Changes to a nanobody against a bacterial YgjP-like protein

The target is a bacterial YgjP-like metallopeptidase domain-containing protein.

Target sequence: MSATGETESPARDCVHWGRTTIHYEISFRARKTLAISVHPDLRVSVTAPLDSDPEVIRARVRKHGAWIREQWRELELYLPKQPPRRFVNGETHRYLGRQYRLRAIQGEVNSVKCLRGYFQITSREEPTPALARRRLEAWLRDRAEAVFHQRLEVCQTRAEREGIPRPILKIKRMRKRWGSCAADGTITLNLELIQAPKECIDYVIMHELCHLEEAHHGPRFWALLEKLMPDYDQRRALLNRVIAQ

Starting nanobody (VHH) sequence: QVQLVESGGGLVQAGGSLRLSCAASERILINNFMGWFRQAPGKEREFVAAITGGVGGTDYADSVKGRFTISRDNNKNTISLQMNSLKPEDTAVYYCAANPPYYIDLDPGEFPHWGQGTQVTVSS

In silico complex, binder last:
Amino acid sequence: MSATGETESPARDCVHWGRTTIHYEISFRARKTLAISVHPDLRVSVTAPLDSDPEVIRARVRKHGAWIREQWRELELYLPKQPPRRFVNGETHRYLGRQYRLRAIQGEVNSVKCLRGYFQITSREEPTPALARRRLEAWLRDRAEAVFHQRLEVCQTRAEREGIPRPILKIKRMRKRWGSCAADGTITLNLELIQAPKECIDYVIMHELCHLEEAHHGPRFWALLEKLMPDYDQRRALLNRVIAQ
Amino acid sequence: QVQLVESGGGLVQAGGSLRLSCAASERILINNFMGWFRQAPGKEREFVAAITGGVGGTDYADSVKGRFTISRDNNKNTISLQMNSLKPEDTAVYYCAANPPYYIDLDPGEFPHWGQGTQVTVSS
């Protein structure tokens, strides 16, 4: 344990389990038991008794290797996935849980409209996939700014009751996460989340809000999330289904 | 509400066998790390046995190894504890408990979900 009482970067170690190498972070605390957590971004962390022998820790992690792999398989279903897009007419694009077909046309005025099952992209220039991509992505970023801030307000109303402070919200494209929470109180949401239904956006927001109070995914984190959003598991499952389609 | 309901307790002679069951509500994920704990009069609650969800491993307290077997029936959303070669020292209230998802810890303080308990009494 650090002499200052503040945590340093956690110790790191790994074990081999079959063809798999399991990397994990170790935090030492005054306790009698070893705890293993698997996080939504697939990281593994271990909380161990003070003065634990590293070989004892490796043996315990290895003992639960099959369990860890199974948690990884389940959690991988919830990671962001982006199928390749060609941005050609007729291609399906998802927005707020609904599917829309791309319709890029040439016209007098540049515009992007979401109409009756279509994303209609009107450009003064001749339509190309690159132009359609630029215009649609700009439109979606604009919508994400509005929608994510709106949904944050809805989620924050509940979170305030538990003493959770208002975060700073950032939006960016992320490859391995739907969201993140920084130590300075900034919550970052993945731009690709704009494809999901609002209730799934709310789930990701609430998950990150809980991290302002509980940094790791232990019992207190899950209890807080369940208290604020009792149906969080259903929303997470819905998010996975939307991504897989 | 999240519920764990134990059954199968009772009075049994030393050397006998008893099978405990714990039914979990559908709101508790049957893939959670689950276990049995016990508390004898005047003593602290102690770990007995645990089983992981999915591809499961088991853990046992030294005092019950070789005598008790924990198992999971995913079709019935239950875990069970087969207790053989029972001793008077096994007399206790037996509790079913569940960890949160994606988490393994045997510390009783880390189990947010507990049953109400079932009494096991082993006569000499």

Every structure and binding outcome here is a computational prediction, and none comes from an experiment.

1. Against the target, the p.Ile104Leu form is predicted to perform worse than the parent, meaning the best design so far, here the starting nanobody. Binder Ile104 sits in CDR3 (numbering is sequential along each chain). It makes a backbone-to-backbone hydrogen bond with target Ile36 and rests against target His64 and Trp67. Leucine keeps all of this and adds packing on Ile36, so the contacts do not explain the decline. Moving the side chain's branch point away from the backbone may suit the loop less well. Ile104 stays.

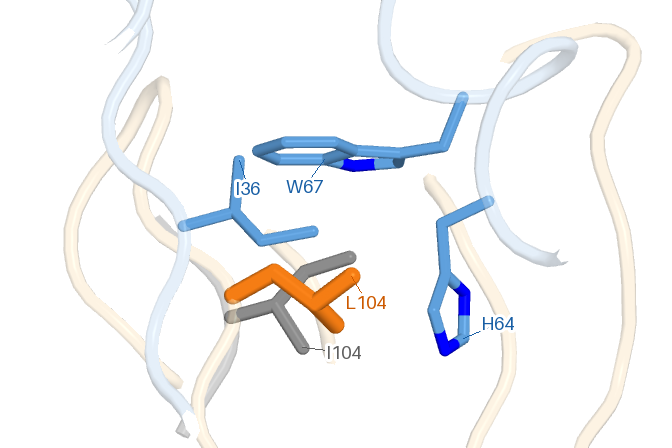
The p.Ile104Leu change beside target Ile36, His64 and Trp67, with the old side chain in gray, the new one in orange and target residues in blue. The close-ups each come from a single predicted structure, whose polar contacts are dashed; the description keeps to bonds found in a majority of the models.

2. The binder bearing p.Ile104Thr underperforms the parent in the prediction. Threonine keeps the backbone bond and packs against target Ile36 and Trp67, but it loses target His64, which binder Phe33 now contacts. It branches at the same carbon as isoleucine, though it is smaller and polar. Taken with the leucine result, this suggests that the site prefers isoleucine's combination of shape and hydrophobic bulk. The change is dropped.

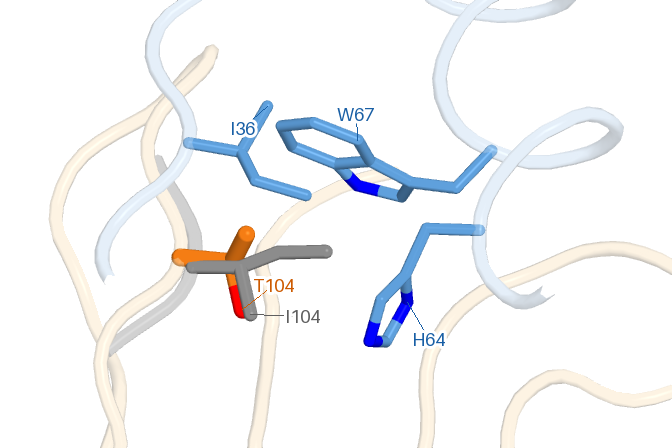
The p.Ile104Thr change with target Ile36, His64 and Trp67.

3. The p.Pro101Ala variant is expected to bind far more weakly than the parent. In the parent's CDR3, Pro101 lies against target Trp222, a common pairing of a proline ring with an aromatic side chain. The variant cannot be placed reliably on the target, so there are no new contacts to compare. Alanine offers less surface and frees a backbone angle that proline restrains, and either could matter. Pro101 is retained.

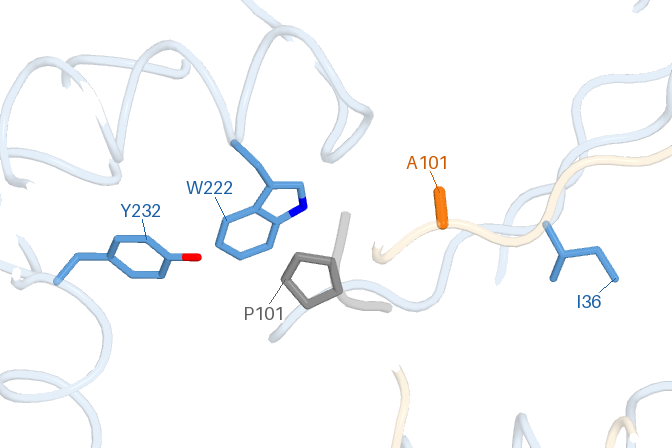
The p.Pro101Ala variant laid onto the parent's pose, with target Ile36, Trp222 and Tyr232.

4. Were the binder to take on p.Tyr102Trp, the predicted result would be a large loss of binding. Tyr102, in CDR3, pairs its backbone with that of target Val38 and nestles among target Val38, Gln71, Glu74, Leu75, Trp222 and Arg236. It also hydrogen bonds to Glu74 and Arg236. With tryptophan, no dependable binding arrangement emerges. A likely reading is that this pocket suits a single ring with a polar tip, whereas the indole is wider and lacks the hydroxyl. The parent keeps its tyrosine.

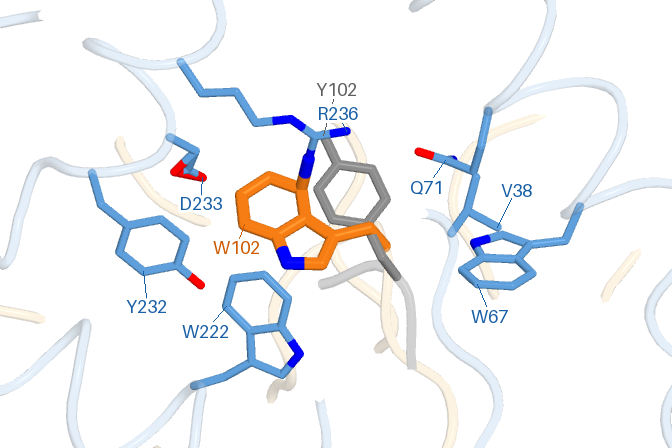
The p.Tyr102Trp change among target residues including Val38, Gln71, Trp222 and Arg236.

5. For p.Pro100Ser, computed affinity shows a steep decline from the parent. This CDR3 proline sits against target Pro219 and Trp222, and the serine variant's position on the target is uncertain. Serine replaces a rigid, nonpolar ring with a small polar group on a more flexible backbone. As at position 101, proline may be both covering a hydrophobic patch and holding the loop in shape, and it stays.

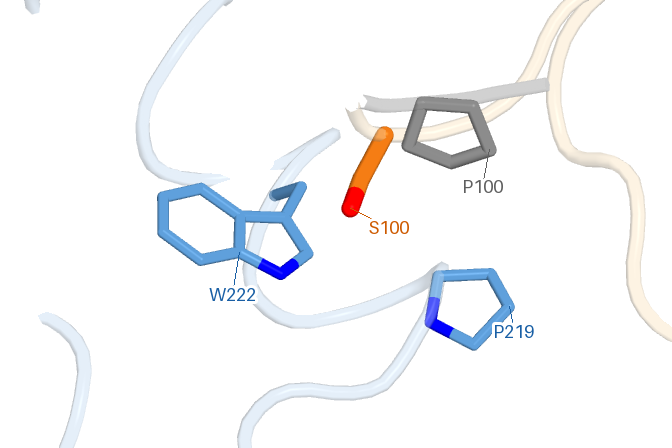
The p.Pro100Ser change next to target Pro219 and Trp222.

6. The variant is p.Pro101Arg + p.Tyr102Asn + p.Leu106Phe + p.Glu110Ala, and the predicted outcome is a large loss of affinity. All four changes lie in CDR3. In the parent, Pro101 contacts target Trp222, Tyr102 fills its pocket, Leu106 only grazes target Thr33 and Arg60, and Glu110 leans on target Pro219. The variant yields no trustworthy complex. Losing Pro101 and Tyr102 is a plausible cause, given the single changes at those positions, but the effects cannot be separated here. None is carried forward.

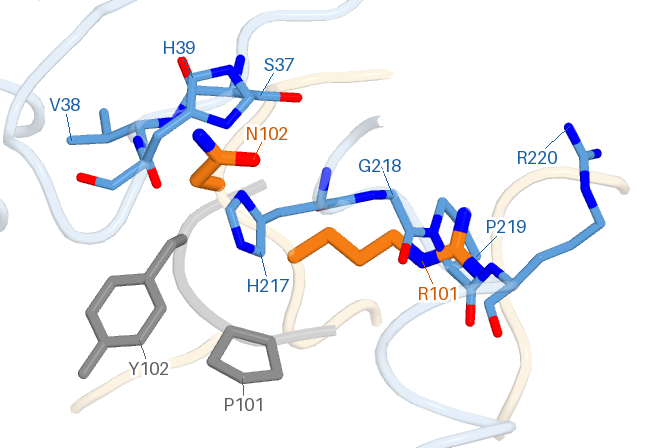
The p.Pro101Arg + p.Tyr102Asn changes laid onto the parent's pose, near target Ser37, Val38, His217 and Pro219.

7. Against the target, the p.Leu106Trp form is modelled as performing worse than the parent. Where leucine makes only glancing contact with target Thr33 and Arg60, tryptophan settles against target Arg60 and His64. Elsewhere, binder Glu110 loses its contact with target Pro219. An aromatic ring beside arginine and histidine is reasonable chemistry, so the new contacts give no clear reason for the decline. Accommodating the bulky indole may cost more than its packing returns. The parent is unchanged.

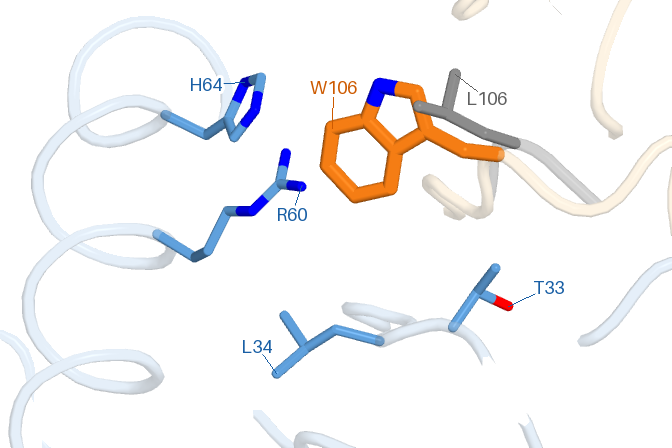
The p.Leu106Trp change with target Thr33, Leu34, Arg60 and His64.

8. The binder bearing p.Tyr103Thr is predicted to underperform the parent. In CDR3, Tyr103 lies across target Ala35, Gly218 and Pro219, and threonine trades that packing for a hydrogen bond to target Ser37. Its neighbors are affected too: binder Tyr102 stops packing on target Val38 and Arg236, binder Asp105 loses its hydrogen bond to target Thr33, and binder Leu106 gains packing on Thr33. The short side chain may cover too little of this surface to stand in for a ring. The change is not kept.

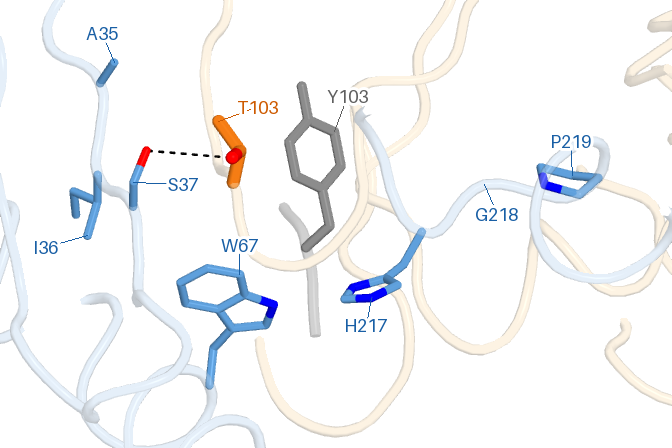
The p.Tyr103Thr change near target Ala35, Ser37, Gly218 and Pro219.

9. The p.Leu106Tyr variant is expected to bind more strongly than the parent. Tyrosine brushes target Leu34 and His64 as well as Thr33 and Arg60, but all these contacts are light and do not really account for the gain. Binder Glu110 again loses target Pro219, so that loss alone is unlikely to explain the tryptophan result. Perhaps a smaller ring with a hydroxyl suits this fairly polar patch better than either leucine or tryptophan does. This variant becomes the parent.

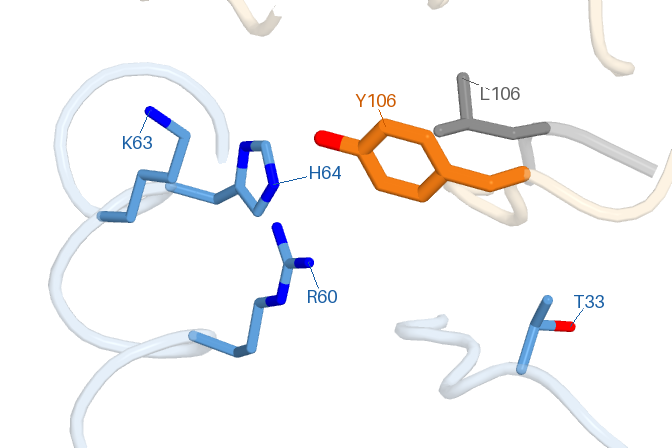
The p.Leu106Tyr change with target Thr33, Arg60, Lys63 and His64.

10. Were the binder to take on p.Gly57Ile, predicted binding would be essentially unchanged. Gly57, in CDR2, has no consistent contact with the target, while isoleucine reaches target Lys63 and His64. Binder Val55 also gains packing and a backbone hydrogen bond with target Glu70, and the backbone of binder Pro101 bonds to target Trp222. These extra contacts bring no clear benefit, possibly because a branched residue restricts a loop that glycine leaves free. The parent keeps Gly57.

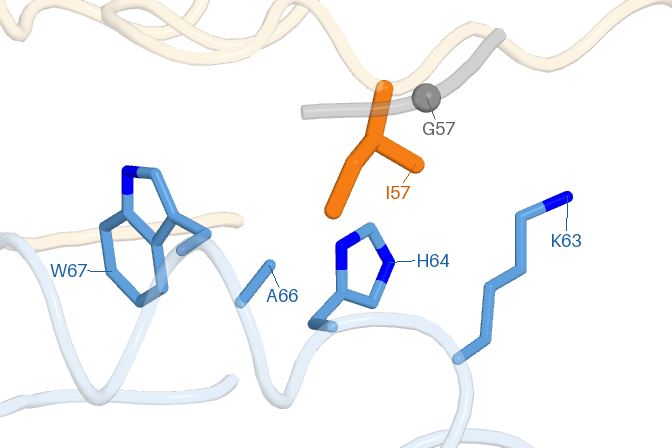
The p.Gly57Ile change beside target Lys63, His64, Ala66 and Trp67.

11. For p.Tyr102His + p.Ile104Phe + p.Tyr106Phe + p.Asp107Asn, computed affinity falls far below the parent's. In the parent's CDR3, Tyr102 and Ile104 bond to the backbone of target Val38 and Ile36 and pack against the helix running through target His64 and Leu75. Binder Tyr106 and Asp107 make only faint contacts, both including target Thr33. No reliable placement is found for the variant. Histidine may underfill the tyrosine pocket and phenylalanine may crowd the isoleucine site, but no single change can be blamed. All four are discarded.

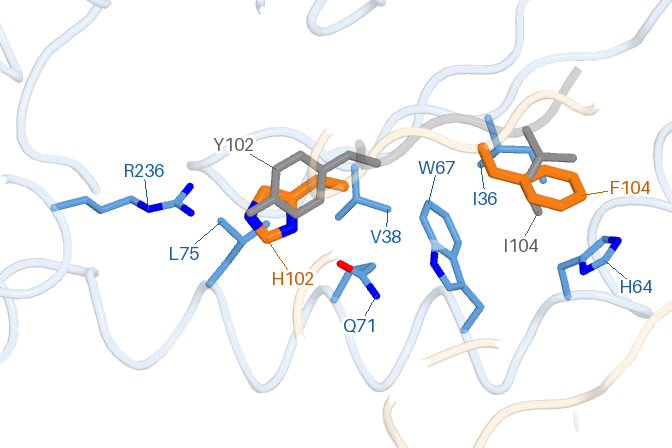
The p.Tyr102His + p.Ile104Phe changes with target Ile36, Val38, His64, Trp67, Gln71, Leu75 and Arg236.

12. The variant is p.Asp59Tyr + p.Ile104Phe + p.Tyr106Leu + p.Asp107His, and the predicted outcome is a large loss of affinity. In the parent, CDR2 residue Asp59 forms a salt bridge with target Arg60 and lies against target Lys63, and tyrosine removes the charge that suits this basic pair. The other changes enlarge the side chain facing target His64 and Trp67, undo the favorable Tyr106, and replace an aspartate that skims target Thr33. The modelled complex is too uncertain to show new contacts. Although p.Ile104Phe also appears in variant 11, it is not isolated in either. The parent stands.

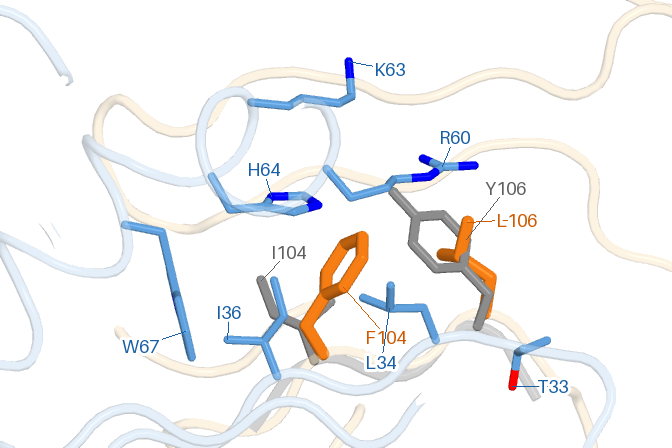
The p.Ile104Phe + p.Tyr106Leu changes laid onto the parent's pose, near target Thr33, Ile36, Arg60, His64 and Trp67.

13. Against the target, the p.Tyr103His form is predicted to perform on a par with the parent. In this parent, Tyr103 packs only on target Ala35, and histidine exchanges that for a hydrogen bond to target Ser37. Binder Pro101 gains a backbone hydrogen bond to target Trp222, while binder Asp105 loses its bond to target Thr33. Threonine makes the same Ser37 bond and fares worse, so a flat ring may be what helps here, although the two variants have different parents. The parent keeps Tyr103.

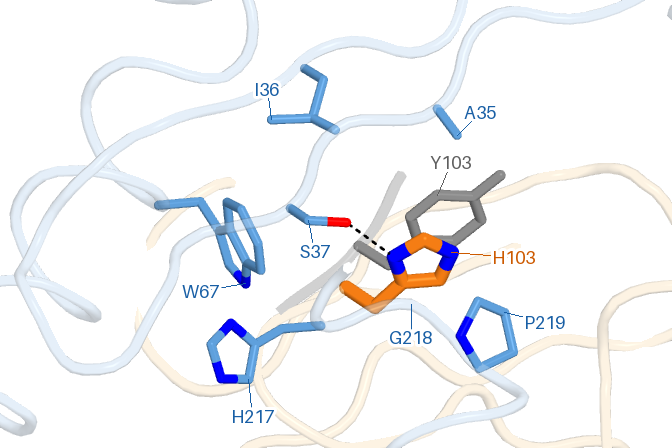
The p.Tyr103His change near target Ala35, Ser37, Gly218 and Pro219.

14. The binder bearing p.Asp105Val is computed to underperform the parent. Asp105, in CDR3, forms a salt bridge with target Arg31, hydrogen bonds to target Thr33 and touches target Ala35. Valine keeps only the Ala35 packing. Binder Glu110 takes up a salt bridge with Arg31, and binder Tyr103 gains contact with target Ser37, apparently without making up the difference. Since variant 13 tolerates losing the Thr33 bond, the charge at position 105 is probably the more important feature. Asp105 stays.

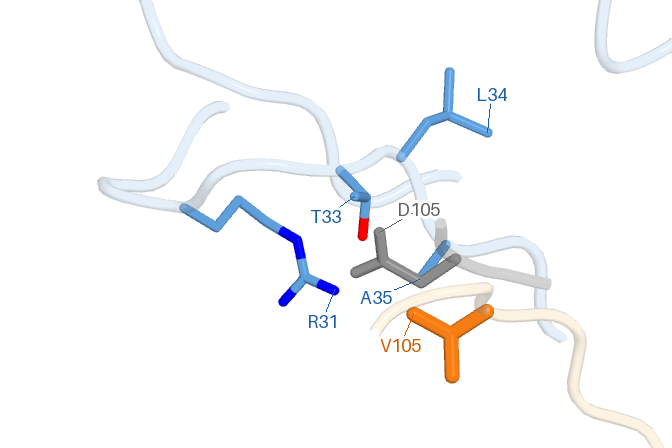
The p.Asp105Val change with target Arg31, Thr33, Leu34 and Ala35.

15. The p.Gly57Ile + p.Asn99Leu + p.Tyr103His + p.Gly109Asp variant is expected to bind more strongly than the parent. Binder Ile57 again meets target Lys63 and His64, and binder Val55 gains its backbone bond to target Glu70. Binder His103 gives up tyrosine's contact with target Ala35, bonds to target Ser37 and this time also rests on target Pro219. CDR3 positions 99 and 109 have no persistent target contact before or after. Because p.Gly57Ile and p.Tyr103His are each about neutral alone, the gain may come from combining them, from an effect of Leu99 or Asp109 on loop shape, or from both. All four changes are kept.

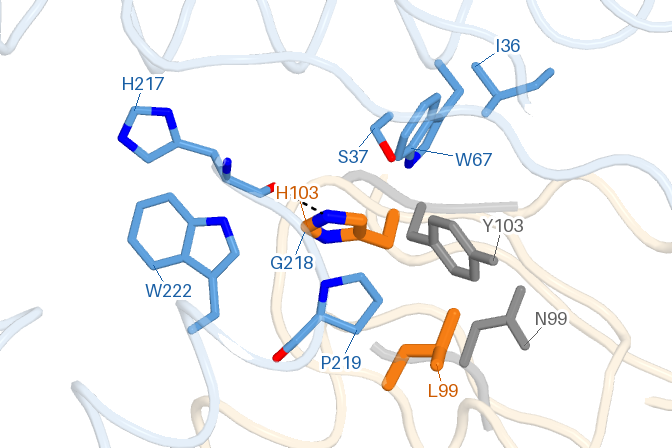
The p.Asn99Leu + p.Tyr103His changes with target residues including Ser37, Pro219 and Trp222.

Variant 15 is the best design overall and is predicted to bind far better than the starting nanobody, from which it differs by p.Gly57Ile + p.Asn99Leu + p.Tyr103His + p.Leu106Tyr + p.Gly109Asp. Its interface is modelled with confidence.

Final sequence: QVQLVESGGGLVQAGGSLRLSCAASERILINNFMGWFRQAPGKEREFVAAITGGVGITDYADSVKGRFTISRDNNKNTISLQMNSLKPEDTAVYYCAALPPYHIDYDPDEFPHWGQGTQVTVSS

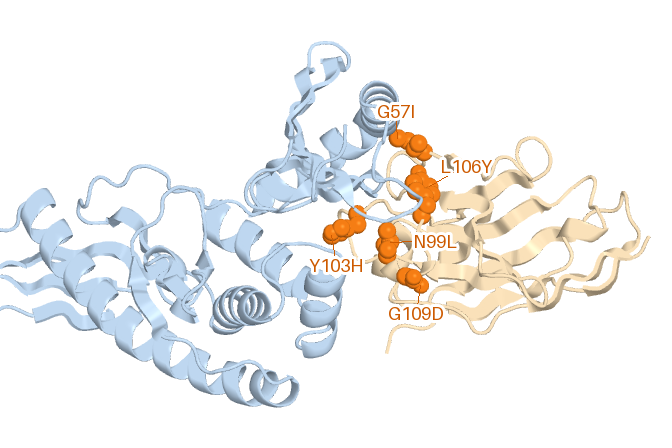
The whole final complex, with the target in pale blue, the binder in pale orange and the side chains that differ from the start as orange spheres.

Against this target, the predictions favor an interface carried by binder CDR3 positions 100 to 105, with the backbones of residues 102 and 104 paired to the target strand at Val38 and Ile36. They favor prolines at 100 and 101 near target Trp222, tyrosine at 102 bonding to target Glu74 and Arg236, isoleucine at 104 against target His64 and Trp67, and aspartate at 105 opposite target Arg31.

There is more latitude at binder position 103, where either tyrosine or histidine serves. At 106, tyrosine is the best of the residues compared singly, and in the final model it packs on target Thr33 and hydrogen bonds to target Arg60. CDR2 adds support in that model, with Asp59 pairing with target Arg60 and Lys63, and Ile57 lying against target Lys63 and His64. Binder Ile57, Leu99, His103 and Asp109 show a predicted benefit only as a set.

The predictions argue against replacing either proline, putting tryptophan at 102 or 106, shrinking 103 to threonine, exchanging Ile104 even for leucine, or trading the charge at 105 for valine. They also give little reason to chase extra contacts for their own sake, since added packing can leave modelled binding unchanged or weaker.